The target is a cyclic nucleotide-binding domain-containing protein from Flavobacteriaceae.

Target sequence: MIPTAINLAKLSKAPFFSTLSQEQLEQVAQEAQEYSFDAGEIIRSTDETNNPFWILLYGSWSMKRYLNSTQKPVVYETGRLGSWHGGISLIDTIATAEIKATSHSYIMRVPQDLMAKWIRDGFPIQEHLLKGIAFGGKLLLDHFYSKK

Starting minibinder sequence: EEEEEEEEEEEEEELKEMLEELKGWAEKVLKFLKKLYDAVVKHGPYGRRHARIIRKWIRLIEELLDELDDDDGDDSGDVLRKFLRVFERILDEL

All structures and binding outcomes here are computed predictions, with no measured affinities behind them.

## Trial 1: helices 1 and 2

Problem: What happens when the binder takes Glu14Lys, Glu21Ser and Ile54Tyr?

Solution: It is predicted to bind far worse, and the start remains the parent sequence. Originally, Glu14 and Glu21 form salt bridges with target Lys147 and Arg65, while Ile54 rests on target Leu130. The variant cannot be placed reliably on the target. Losing both charge pairs may matter, as may crowding by tyrosine.

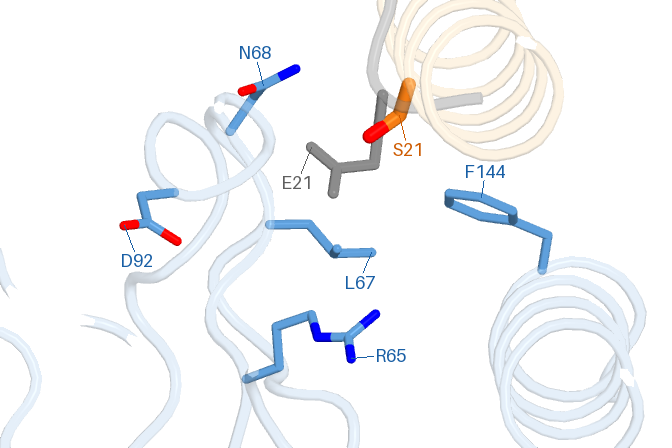
Glu21Ser near target Arg65, Leu67 and Phe144, with the old side chain gray, the new one orange and target residues blue. Dashes in these pictures mark polar contacts in a single prediction; the text counts only contacts that most of the models share.

## Trial 2: loop position 44 and its flanking helices

Problem: How does the binder respond to Glu27Lys, Gly44Gln and Arg49Lys?

Solution: This variant outperforms in silico and becomes the parent sequence. Gly44 has no lasting target contact, whereas glutamine hydrogen-bonds to target Gln126 and the backbone of Ile119 and Phe123, and lies against Gly122. Positions 27 and 49 make no consistent contact before or after, so the loop is the likeliest source of the gain.

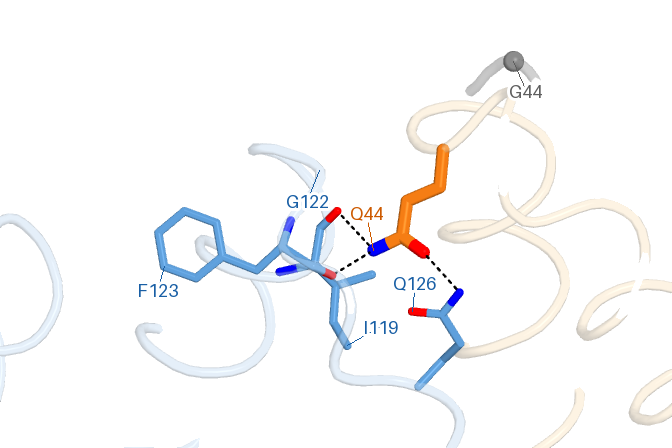
Gly44Gln with target Ile119, Gly122, Phe123 and Gln126, the old binder overlaid on the new pose.

## Trial 3: two leucines

Problem: What do Leu36Phe in helix 1 and Leu80Val in helix 3 do?

Solution: The pair is expected to hurt and is dropped. Phe36 adds target Ile119, Gln126 and Leu129 to leucine's contact with Leu130, but binder Val40 loses Gln126. The shorter Val80 keeps target Tyr145 and loses Phe144. Crowding at one site or a gap at the other could outweigh the added contacts.

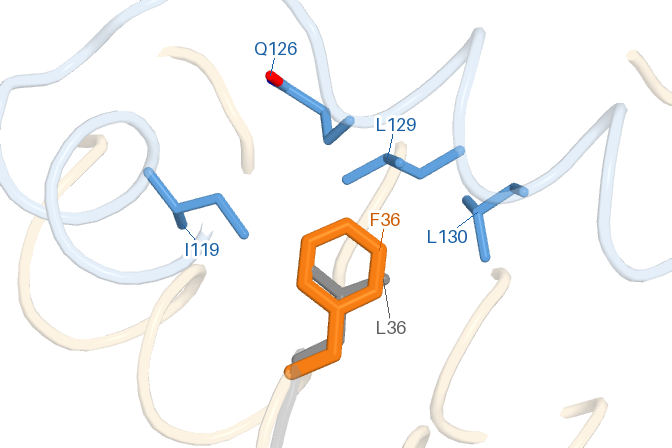
Leu36Phe with target Ile119, Gln126, Leu129 and Leu130.

## Trial 4: along helix 1

Problem: How do Glu21Asp, Phe32Leu and Ala39Val fare together?

Solution: The design comes out far behind in the prediction and is discarded. In the parent sequence, Glu21 meets target Leu67 and the Asn68 backbone, Phe32 sits against target Phe53 and Ile133, and Ala39 grazes target Ile119. The variant has no dependable pose to examine, though removing an aromatic ring from a hydrophobic patch is one plausible cost.

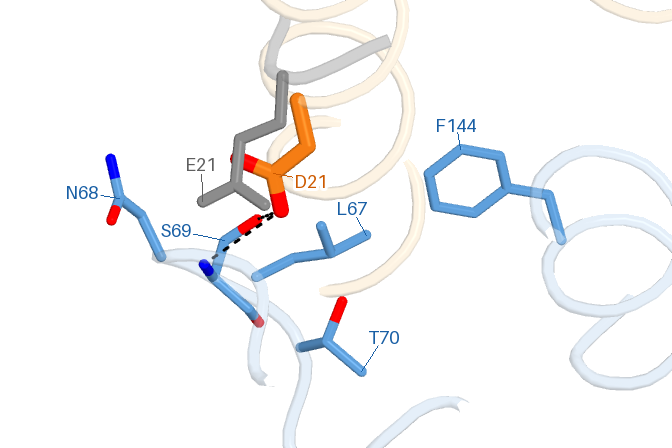
Glu21Asp near target Leu67, Asn68, Ser69 and Phe144.

## Trial 5: positions 14 and 18

Problem: What is the effect of Glu14Leu and Met18Trp in helix 1?

Solution: Predicted binding hardly changes, so the parent sequence stays. Leu14 exchanges a salt bridge with target Lys147 for packing against it and Thr70. Trp18 keeps target Phe144, trading Ser69, Thr70 and Lys147 for Leu67, Val74, Leu140 and His143. Gains and losses may cancel.

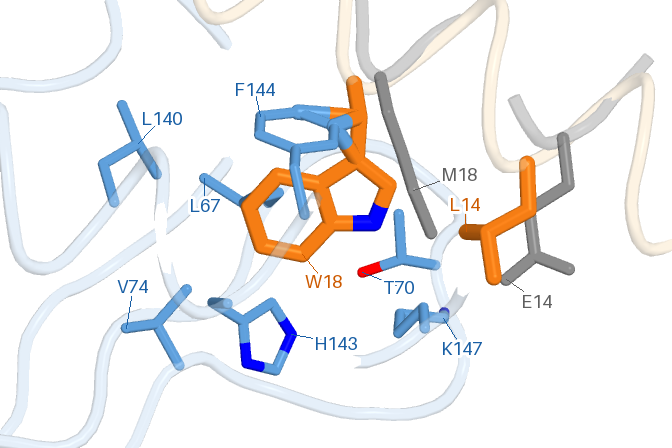
Met18Trp and Glu14Leu with target Leu67, Val74, Leu140, His143, Phe144 and Lys147.

## Trial 6: positions 17 and 50

Problem: Where do Glu17Leu in helix 1 and His50Ser in helix 2 leave the design?

Solution: It is more likely to bind, by the model, and both substitutions carry forward. Leu17 touches target Ser69, as glutamate does. Ser50 preserves histidine's hydrogen bonds to target Gln126 and Glu127 but no longer packs against Glu127, and binder Gln44 loses its bond to Gln126. These contacts do not explain the gain.

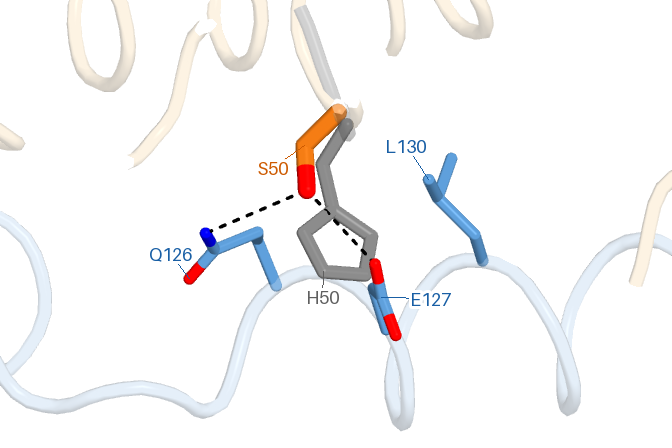
His50Ser with target Gln126, Glu127 and Leu130.

## Trial 7: positions 22 and 49

Problem: What follows from Leu22Gly in helix 1 and Lys49Ile in helix 2?

Solution: The variant underperforms badly in silico and is set aside. Leu22 lies against target Leu140, Leu141 and Phe144, and glycine holds none of these contacts. Position 49 stays uninvolved either way. Glycine may both leave a hydrophobic cavity and loosen the helix here.

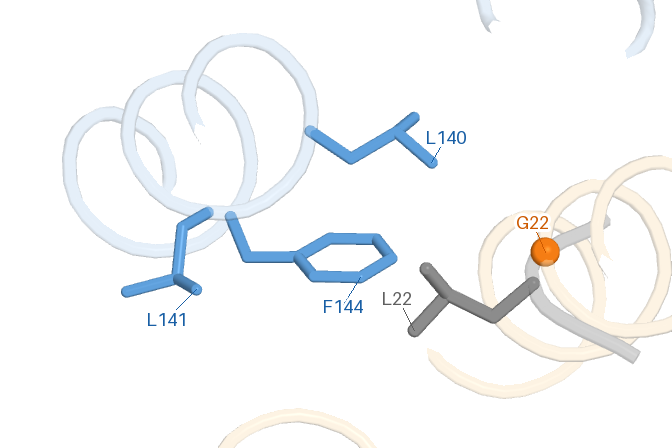
Leu22Gly with target Leu140, Leu141 and Phe144.

## Trial 8: the loop and helix 3

Problem: How does the binder fare with Gln44Tyr and Leu84Ile?

Solution: It is predicted to bind worse, and neither substitution is kept. Gln44 bonds to the backbone of target Ile119 and Phe123 and touches Gly122, but tyrosine finds no stable contact. Ile84 settles against target Tyr145, which leucine only brushes. The bulky ring may be unable to fit beside the target's loop.

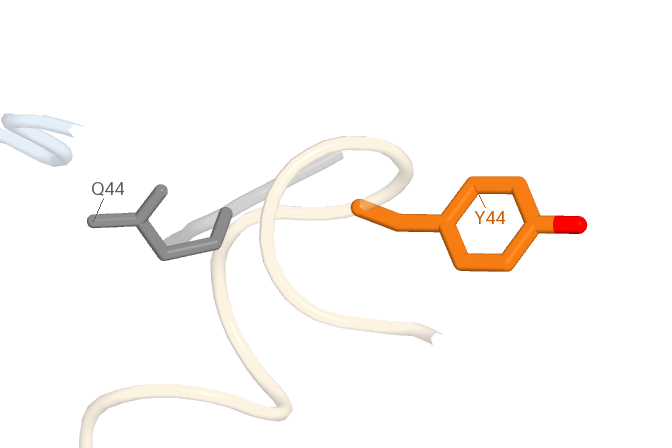
Gln44Tyr, with the old binder overlaid on the new pose and no target residue near enough to draw.

## Trial 9: positions 28 and 44

Problem: What comes of pairing Lys28Gly in helix 1 with Gln44Val in the loop?

Solution: The pair comes out ahead in the prediction, giving a new parent sequence. Lys28 skims target Ser89, Asp92 and Thr93, while glycine skims Ile88 through Ile91. Val44 gives up glutamine's hydrogen bonds for light contact around target Gly122, so those bonds appear dispensable. Binder Phe32 gains contact with target Phe53, suggesting that smaller side chains let the helix seat better.

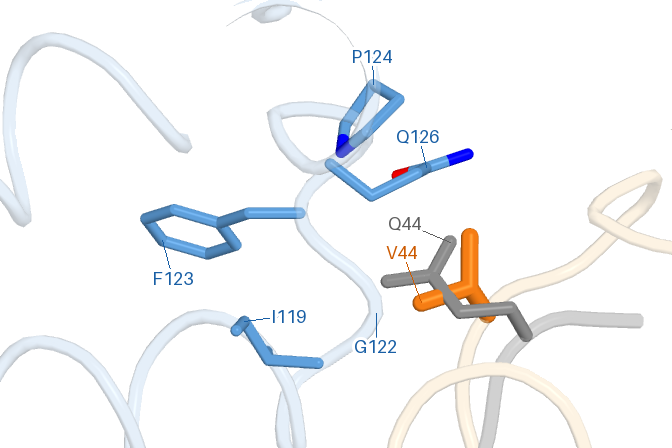
Gln44Val with target Ile119, Gly122, Phe123, Pro124 and Gln126.

## Trial 10: the face of helix 1

Problem: What do Leu17Asn, Trp25Leu and Val29Met do together?

Solution: They make the design far less likely to bind, by the model, and are not retained. Asn17 and Met29 keep the existing contacts with target Ser69 and Ile133, respectively. Leu25 still meets target Leu140 but swaps Gly137 for Leu90, and binder Leu22, Phe32 and Leu80 each lose packing. Glycine leaves room on a helix surface that tryptophan's broad ring may fill better than leucine can.

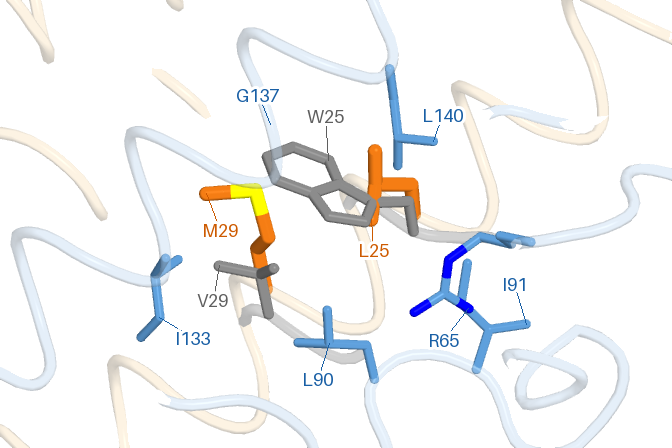
Trp25Leu and Val29Met with target Leu90, Ile133, Gly137 and Leu140.

## Trial 11: helices 1 and 3

Problem: What is the result of Glu20Lys, Leu22Val and Leu84Arg?

Solution: The set is expected to help and joins the parent sequence. Position 20 goes from no regular contact to grazing target Thr93. Val22 only brushes target Leu140 and Phe144, so leucine's fuller packing seems unnecessary. Arg84 keeps target Tyr145 and adds Leu141, probably through its long aliphatic stem. Binder Glu21 also forms a salt bridge with target Arg65. No substitution can be credited alone.

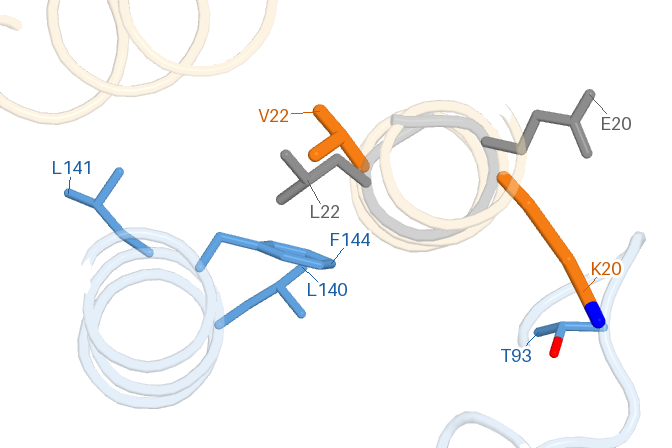
Leu22Val and Glu20Lys with target Thr93, Leu140, Leu141 and Phe144.

## Trial 12: positions 18 and 43

Problem: How do Met18Ile and His43Tyr in helix 1 affect the design?

Solution: It comes out about level in the prediction, leaving the parent sequence in place. Ile18 meets target Phe144 as methionine does, and Tyr43 rests on target Arg120 as histidine does. Each replacement seems to supply a comparable surface.

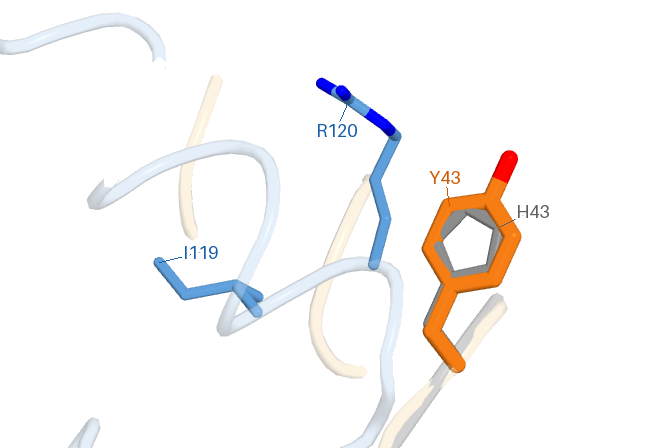
His43Tyr with target Ile119 and Arg120.

## Trial 13: positions 21 and 43

Problem: What if His43Tyr is combined with Glu21Asp?

Solution: The variant performs much like the parent sequence in silico and is not adopted. Tyr43 again keeps target Arg120. Asp21 loses the salt bridge to target Arg65 and packing on Leu140 and Phe144, but hydrogen-bonds to Asn68 and Ser69, which may compensate. This tolerance hints that the substitutions at 32 or 39 drive the loss in trial 4, though the parent sequence differs.

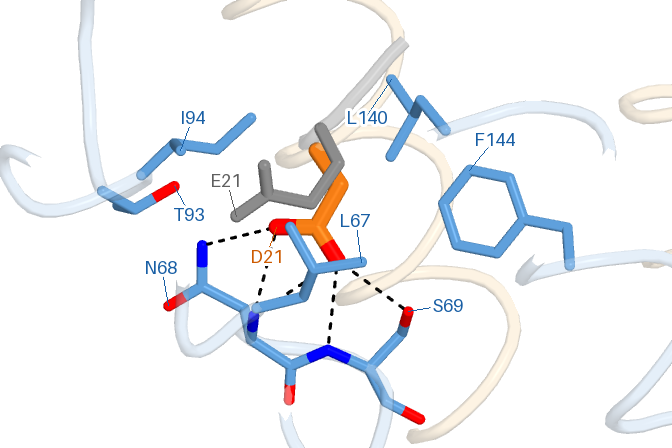
Glu21Asp with target Leu67, Asn68, Ser69, Leu140 and Phe144.

## Trial 14: helix 1 and the loop

Problem: How do Glu21Asp, Trp25Leu and Val44Gln behave as a set?

Solution: The design is predicted to bind much worse and is dropped. Asp21 again trades target Arg65 for Asn68 and Ser69. Gln44 restores its earlier hydrogen bonds in place of valine's packing on target Pro124. Leu25 keeps target Leu140 and gains Ile91 but loses Gly137. Since Asp21 and Gln44 are tolerated elsewhere, and trial 10 also contains Trp25Leu, losing tryptophan is the likeliest cause.

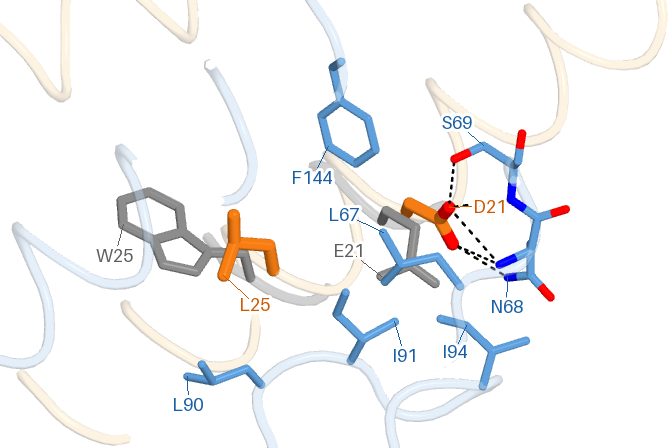
Glu21Asp and Trp25Leu with target Leu67, Asn68, Ser69, Ile91 and Phe144.

## Trial 15: three valines

Problem: What do Ile53Val and Ile54Val in helix 2 do alongside Phe87Val in helix 3?

Solution: The model finds binding about equally likely, and the parent sequence stands. Position 53 still grazes target Leu130, and position 54 still packs against it. Val87 retains target Gly137, Lys138 and Leu141 but loses Ala134. Binder Ile90 and Leu91 now reach Ala134, perhaps making up for the missing ring.

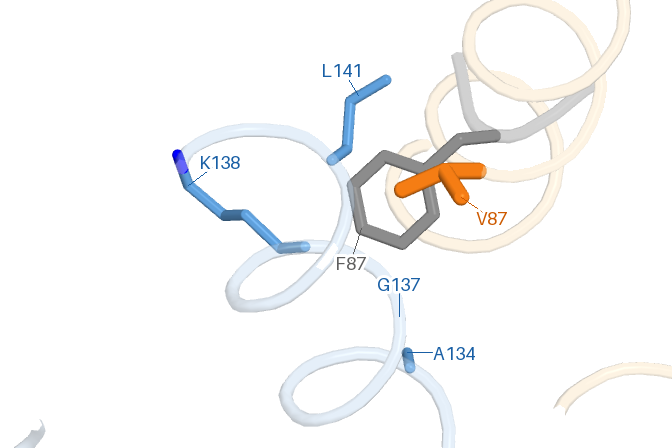
Phe87Val with target Ala134, Gly137, Lys138 and Leu141.

## Trial 16: positions 21, 43 and 50

Problem: What happens with Glu21Gly, His43Asn and Ser50Pro?

Solution: They are expected to hurt severely and are not kept. Gly21 loses the salt bridge to target Arg65 and packing on Leu140 and Phe144, scarcely reaching Leu67. Asn43 keeps target Arg120, while Pro50 touches target Gln126 without serine's hydrogen bond. The lost polar contacts may contribute, and both glycine and proline can unsettle helices.

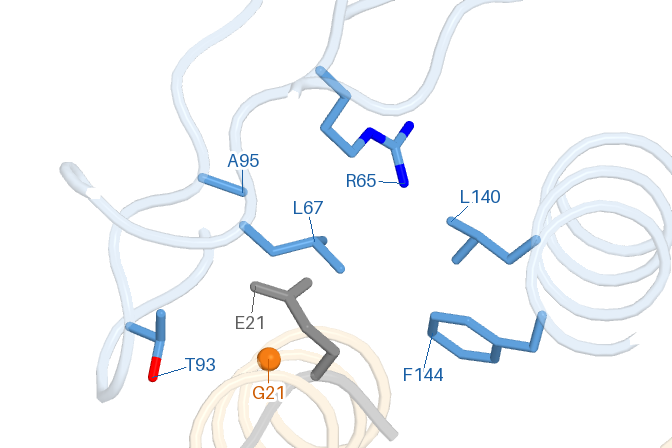
Glu21Gly with target Arg65, Leu67, Leu140 and Phe144.

## What the predictions favor

The best design comes from trial 11. It has a confidently modelled interface and is predicted to bind far better than the start.

Final sequence: EEEEEEEEEEEEEELKLMLKEVKGWAKGVLKFLKKLYDAVVKHVPYGRKSARIIRKWIRLIEELLDELDDDDGDDSGDVLRKFRRVFERILDEL

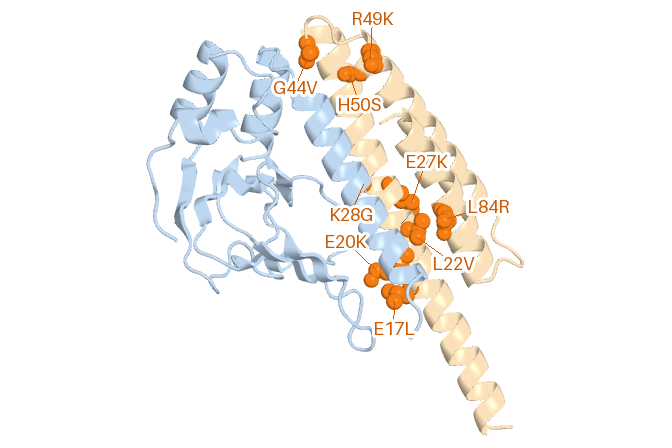
The final complex, with the target pale blue, the binder pale orange and side chains that differ from the start as orange spheres.

The predictions favor hydrophobic cover along the target helix from Leu130 to Tyr145. Binder Trp25 lies over target Gly137 and Leu140, and Phe32 against Phe53, Ile88 and Ile133; both appear worth keeping large and aromatic. Binder Val29, Ile54, Trp57, Leu80, Phe83, Phe87 and the stem of Arg84 extend that cover, with valine tolerated at 54 and 87.

Around this core, the model favors an acidic binder residue at 21, facing target Arg65 or Asn68 and Ser69, and a small hydrogen-bonding residue at 50, facing target Gln126. Compact valine suits position 44 beside target Gly122 and Pro124, while 18 and 43 accept some variety.

The predictions argue against leucine at 25 or 32, glycine at 21 or 22, serine at 21, tyrosine at 44 or 54, proline at 50, and Phe36 paired with Val80. Each appears only alongside other substitutions, so these individual cautions remain inferences.